Shaping a nanobody for a transglycosylase SLT domain

An aspartate near the end of the target chain is the odd one out in a loop otherwise rich in tryptophan and other bulky residues. That loop, neighbouring loops and a short stretch of helix form the binding site on a transglycosylase SLT domain-containing protein from a marine sediment metagenome. Every structure here, and every gain, loss or lack of effect, is a computational estimate rather than a measurement.

Target: MALGGTVSYTALGEIVAGYDWPTNEAFQVVDCESRWNPLAVSWAGSRGLMQLMPVHAWRFAARGWDYWTDVFVPERNVAIGYELWLEQGWIPWDCY

Starting nanobody: EVQLVESGGGLVQAGGSLRLSCVASGITLSGYTTAWYRQPPGNERDWVATIKGSSTVYADSVKGRFTVSRDNAKNTLYLQMNSLEPEDTATYYCWDKRRDIWGQGTLVTVSS

Here is the predicted structure of the unmutated complex.
Amino acid sequence: MALGGTVSYTALGEIVAGYDWPTNEAFQVVDCESRWNPLAVSWAGSRGLMQLMPVHAWRFAARGWDYWTDVFVPERNVAIGYELWLEQGWIPWDCY
Amino acid sequence: EVQLVESGGGLVQAGGSLRLSCVASGITLSGYTTAWYRQPPGNERDWVATIKGSSTVYADSVKGRFTVSRDNAKNTLYLQMNSLEPEDTATYYCWDKRRDIWGQGTLVTVSS
């Protein structure tokens, strides 16, 4: 039970589906990576809906964001995940 | 403990080649996500290439010139760099996703 808020799967699903990656693949990756928990933290330090590692902090900073807090904001986490997907496809995610 | 150690950097003229090595200990590289990054002098770290299992992907700036490979028996990741350009001058790092660890880096200087 990592979510303490009221964010529904519908709202999270709409965020993820808002990008032009294959929606069913993106849903599968998010489900496997975080179980749709935007507050998820792994033992290795990956964080948020798409389990982004600290190596990606510069991507947040380039947008005026702070990785350590903004990685847990669903919209910002997924925006950076999409940037990474445009760059590398699904290779960065072990769940794929 | 878990450690990554890069080597093979040096001074090379434009058009030349180098092969970098990243020897891992305490963690098995086979089948998992590892990557090469580089940090040009005075700049931020840039992504170069990622390997996961047998799949590889490269930054556009290095496609066709750089090749990642892995020797599982030696637990070693390689970066073969051909047709080097001055813009490739950087400290090169390997990175392991599972442990979020970096090597110490190896300096590549490409002279024109």

Numbering runs sequentially along each chain, without an antibody scheme. Each round changes the baseline, the best nanobody so far.

What does K97→L/D100→L do? In the binder's CDR3, both original residues rest against target M53, and K97 also forms a salt bridge with target D94 and a hydrogen bond to the P92 backbone. The result is a large predicted loss, with no reliable binding pose. Leucine can make neither of lysine's polar bonds, a plausible cause, though the two changes cannot be separated.

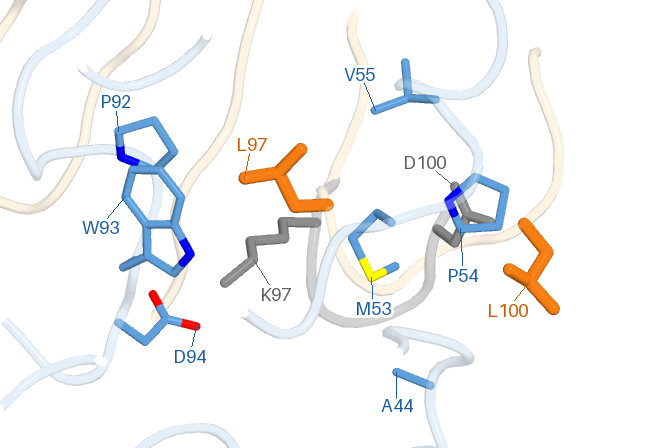
K97→L/D100→L overlaid on the earlier pose near target M53, P92 and D94, with old side chains gray, new ones orange and target residues blue. These views use one predicted model apiece and draw its polar contacts as dashes; the text goes by what most predictions agree on, which may be fewer bonds.

How does T56→D/D100→Q fare? Binder T56, in CDR2, grazes target I91, while D100 lies against M53. The pair is predicted to destabilize the complex severely, leaving its geometry uncertain. A charge beside hydrophobic I91 or a longer side chain beside M53 could be responsible.

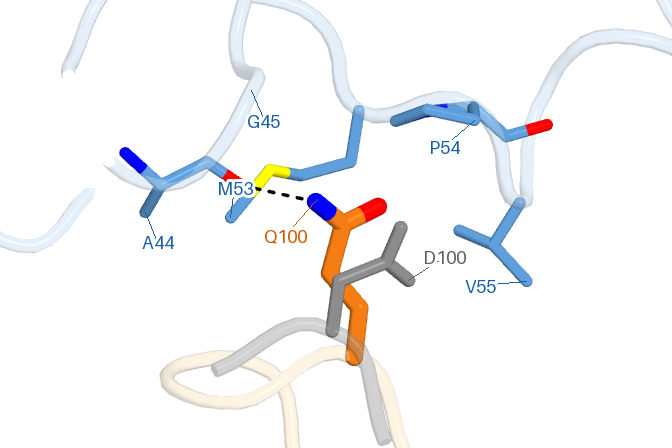
D100→Q beside target M53, P54 and V55.

What happens with K52→H? This CDR2 lysine lies along target I91 and hydrogen-bonds to the backbone of W93 and Y96. The change is predicted to diminish binding. Histidine sits against target D94 instead, and binder K97 loses its salt bridge there. The shorter ring probably cannot reach lysine's backbone partners and may disturb the neighbouring charge pair.

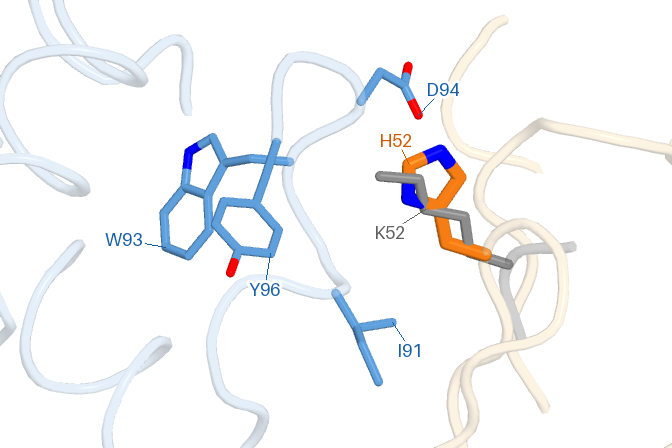
K52→H among target I91, W93, D94 and Y96.

What comes of S55→P/T56→D/K97→M? Binder S55 touches target I91, T56 skims it, and K97 holds D94 and the P92 backbone. Predicted binding drops sharply, and no dependable pose emerges. Methionine has roughly lysine's length without its charge, but proline or aspartate in CDR2 may also contribute.

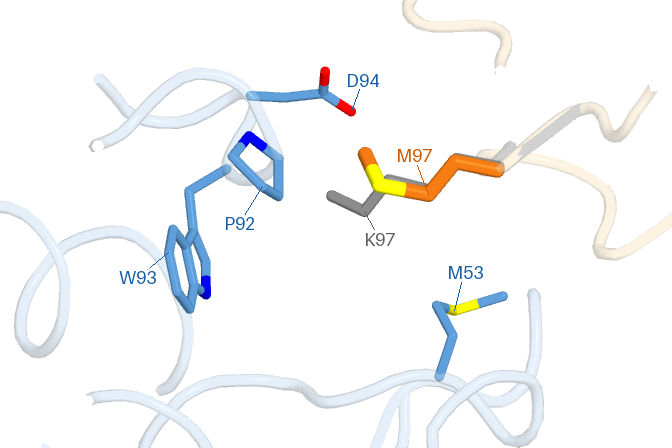
K97→M overlaid on the earlier pose near target M53, P92, W93 and D94.

What is the effect of T33→I/D100→N? In CDR1, T33 hydrogen-bonds to target D94, and in CDR3, D100 meets M53. The pair is predicted to stabilize the complex greatly and becomes the baseline. I33 gives up the hydrogen bond but nestles against target P92, W93 and D94, while N100 keeps the M53 contact. Broader nonpolar packing may help, as may removing a negative charge from beside methionine.

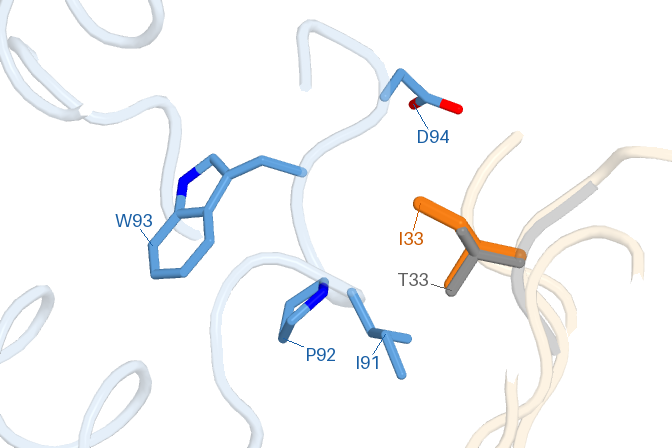
T33→I next to target I91, P92, W93 and D94.

What does K97→G do on its own? The binder's lysine still engages target M53, P92 and D94. The predicted loss is large, and the nanobody has no trustworthy placement. This single change shows that the position matters, although glycine removes both packing and charge and may loosen the loop too.

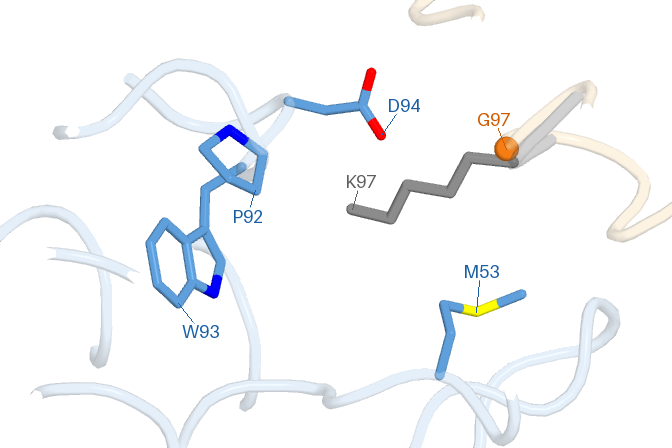
K97→G overlaid on the earlier pose near target M53, P92, W93 and D94.

How does the complex respond to R98→W? This CDR3 arginine only brushes target W43 and A44. The change is predicted to diminish binding steeply. The new tryptophan does settle against W43, but binder I33 loses touch with target W93. A bulky ring at the edge may shift the nanobody at the expense of packing elsewhere.

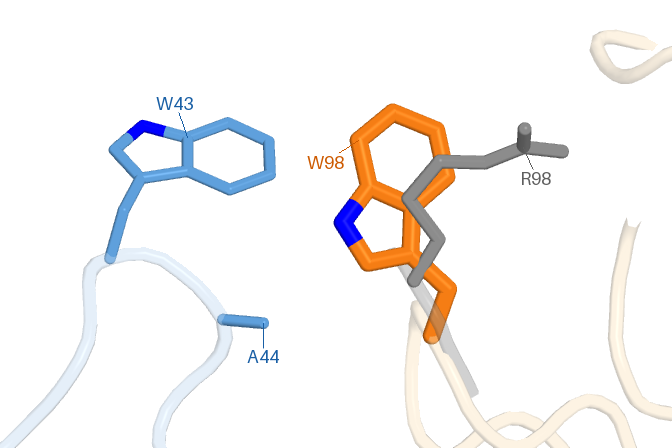
R98→W beside target W43 and A44.

Where does I33→L/K97→V lead? Binder I33 covers target P92, W93 and D94, and K97 bonds to the same stretch. Together they are predicted to destabilize the complex badly, with no credible pose. Losing the lysine could be enough to explain this, so leucine at 33 cannot be judged separately.

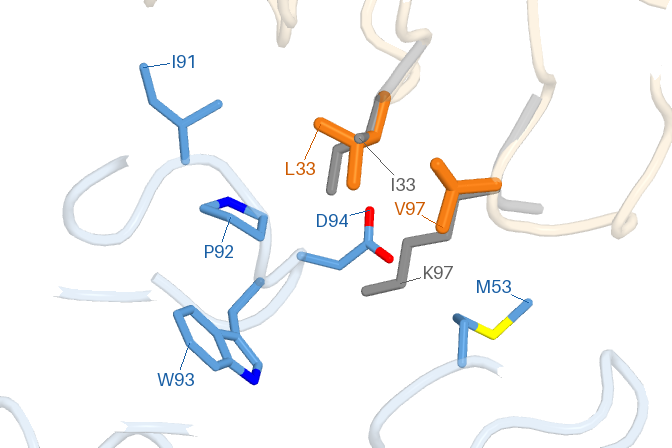
I33→L/K97→V overlaid on the earlier pose near target M53, P92, W93 and D94.

What about T34→M? This CDR1 threonine makes no lasting contact with the target. The outcome is a predicted gain, and M34 joins the baseline. Methionine makes no steady contact either, but binder K52 picks up a hydrogen bond to the backbone of target W90. The effect is probably indirect, perhaps through packing within the nanobody that adjusts its loops.

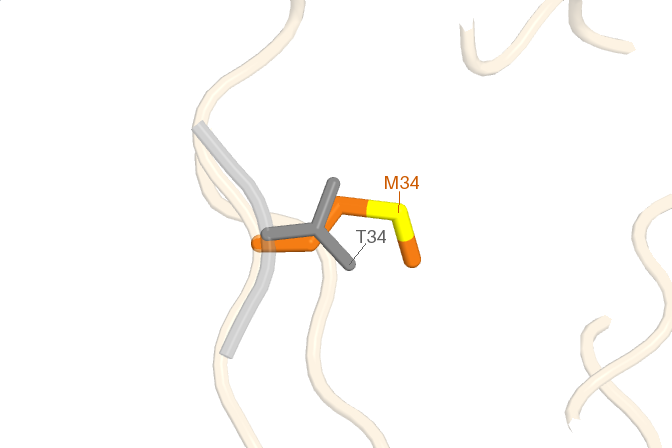
T34→M, with no target residue close enough to be drawn.

What follows from K52→W? The binder's lysine now bonds to the backbone of target W90 and W93 while lying along I91. A large loss is predicted, and no convincing pose is found. Like histidine, tryptophan seems a poor substitute for a slender chain whose tip can donate several hydrogen bonds.

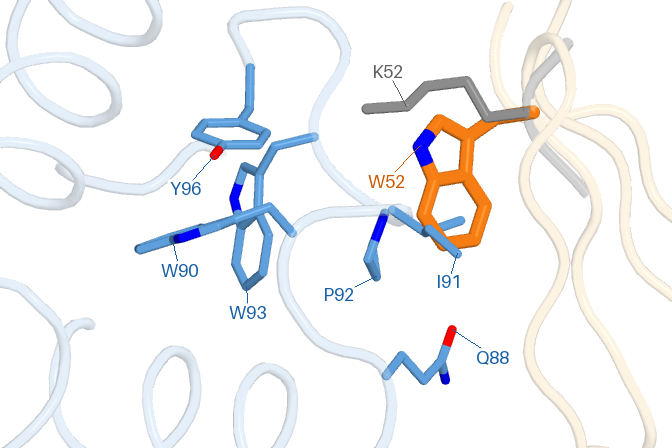
K52→W overlaid on the earlier pose near target W90, I91, W93 and Y96.

How does I33→T/S54→D/V57→L turn out? Binder I33 lies against target P92 through D94, S54 has no steady partner, and V57 touches Q88 and I91. The trio is predicted to diminish binding greatly. T33 regains its hydrogen bond to D94, binder D54 stays unengaged, L57 keeps valine's partners, and K97 adds packing against P92. However, CDR2 loses the T50 bond to target Q88, the K52 bond to W90 and the S55 contact with I91. That looser grip may explain the result, though no single change can be blamed.

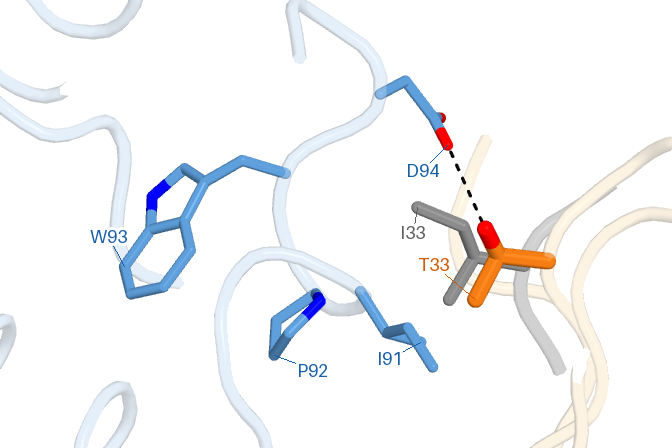
I33→T beside target I91, P92, W93 and D94.

What does Y32→H/S55→N/R99→N bring? Binder Y32 has no stable target contact, S55 meets I91, and R99 leans on W43. The combination is predicted to boost binding, and all three changes carry forward. H32 remains unengaged, N55 keeps the I91 contact, and N99 only grazes W43. These contacts do not explain the gain.

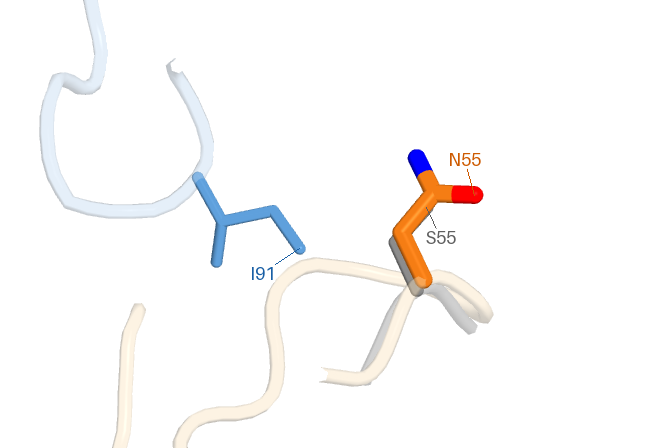
S55→N next to target I91.

What is the result of T50→S/K52→Y? Both binder residues touch target I91, with T50 hydrogen-bonding to Q88 and K52 to the W90 and W93 backbone. The pair is predicted to destabilize the complex heavily, and its pose is unresolved. A third ring at 52 fits the earlier pattern, though serine's missing methyl group may also cost packing.

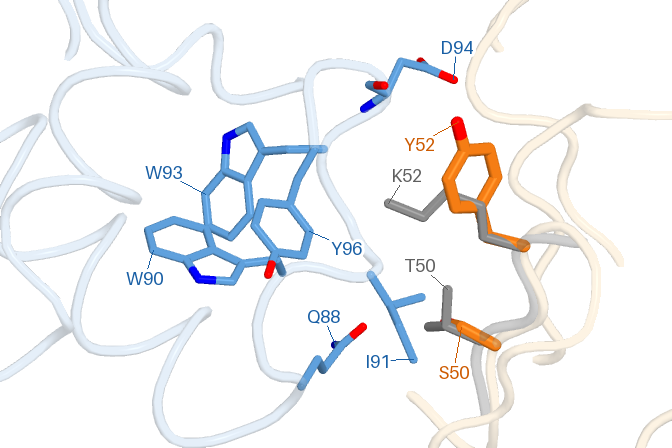
T50→S/K52→Y overlaid on the earlier pose near target Q88, W90, I91 and W93.

How does the nanobody take T56→F/K97→T/R98→G? Binder T56 and R98 make glancing contacts with target I91 and with W43 and A44, respectively, while K97 supplies the salt bridge. The predicted loss is large, without a reliable pose. Threonine is short and uncharged, so the D94 pairing is again a likely casualty, with the other changes' shares unknown.

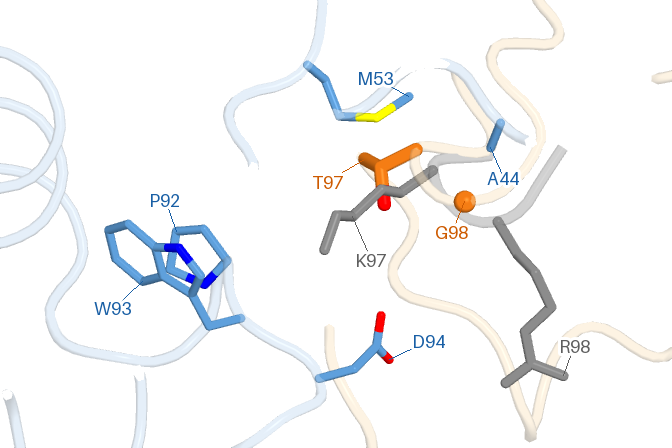
K97→T/R98→G overlaid on the earlier pose near target A44, M53, P92 and D94.

What does W95→M do? This CDR3 tryptophan presses against target M53 and V55. The change is predicted to diminish binding drastically, and no placement is dependable. Methionine is also hydrophobic, which suggests that this patch needs the breadth and rigidity of tryptophan's double ring.

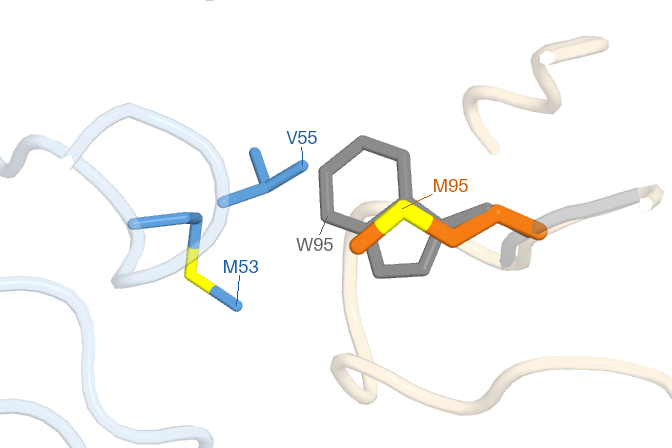
W95→M overlaid on the earlier pose near target M53 and V55.

And T56→K/W95→F? Binder T56 lightly touches target I91, and W95 covers M53 and V55. This gives a large predicted loss. Neither new residue holds a steady target contact, and binder K52 loses its bond to W90. A single ring may be too small for the patch, although the added lysine could contribute.

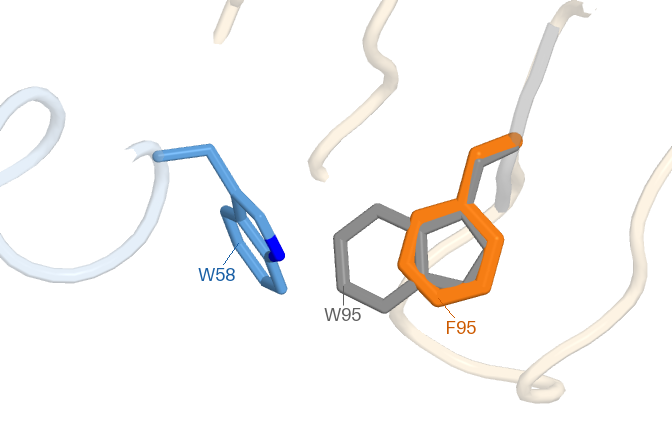
W95→F with target W58, the old binder overlaid on the new pose.

What happens with N55→H/V57→L/N99→K? Binder N55 and V57 both meet target I91, V57 also touches Q88, and N99 skims W43. The set is predicted to destabilize the complex strongly. H55 scarcely reaches I91, L57 keeps only Q88, and K99 still just skims W43. Binder K52 and K97 lose their backbone bonds to W90 and P92. The larger CDR2 side chains may push the target loop away.

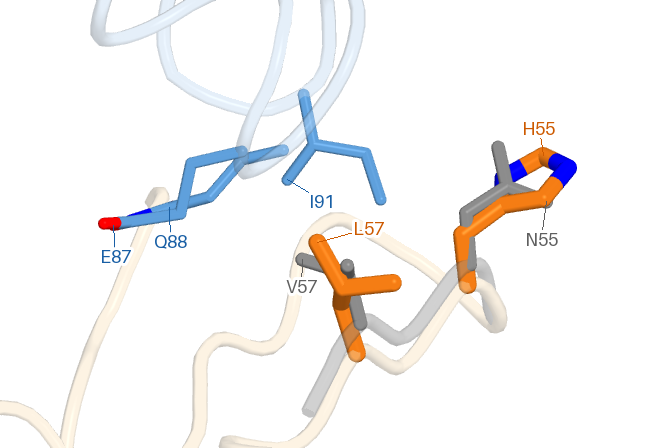
N55→H/V57→L near target E87, Q88 and I91.

The best design overall carries Y32→H/T33→I/T34→M/S55→N/R99→N/D100→N. It shows a large predicted gain over the start, and its interface is modelled with confidence.

Final nanobody: EVQLVESGGGLVQAGGSLRLSCVASGITLSGHIMAWYRQPPGNERDWVATIKGSNTVYADSVKGRFTVSRDNAKNTLYLQMNSLEPEDTATYYCWDKRNNIWGQGTLVTVSS

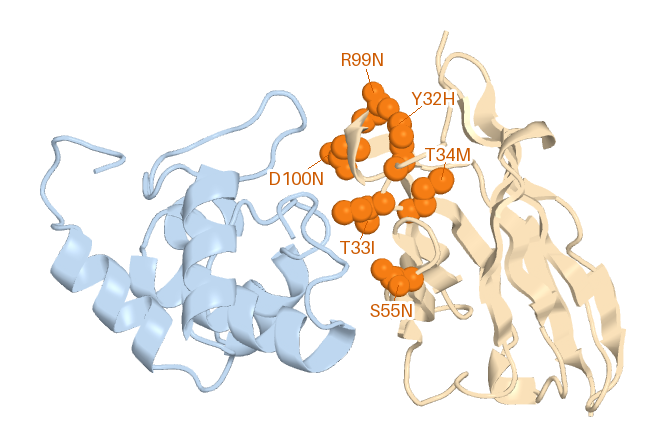
The final complex, target pale blue and binder pale orange, with side chains that differ from the start as orange spheres.

Against this target, the predictions favor two lysines facing the loop from W90 to D94. Binder K97 pairs with D94 and bonds to the P92 backbone, while K52 bonds to the backbone of W90 and W93. They also favor tryptophan at binder 95 over target M53 and V55, with framework Y37 and W102 alongside V55 and framework W47 against the helix at E87 and Q88.

Around this core, the favored design has isoleucine at 33 against target P92 through D94, neutral asparagine at 100 beside M53, and compact T50, N55 and V57 around I91. The evidence for these comes from combined changes, whereas methionine at 34 gives a predicted gain alone, apparently from outside the interface. The predictions argue against uncharged replacements at 97, rings at 52, smaller side chains at 95 and tryptophan at 98. A new contact appears to be worth little if it loosens the hold on the target's W90 to D94 loop.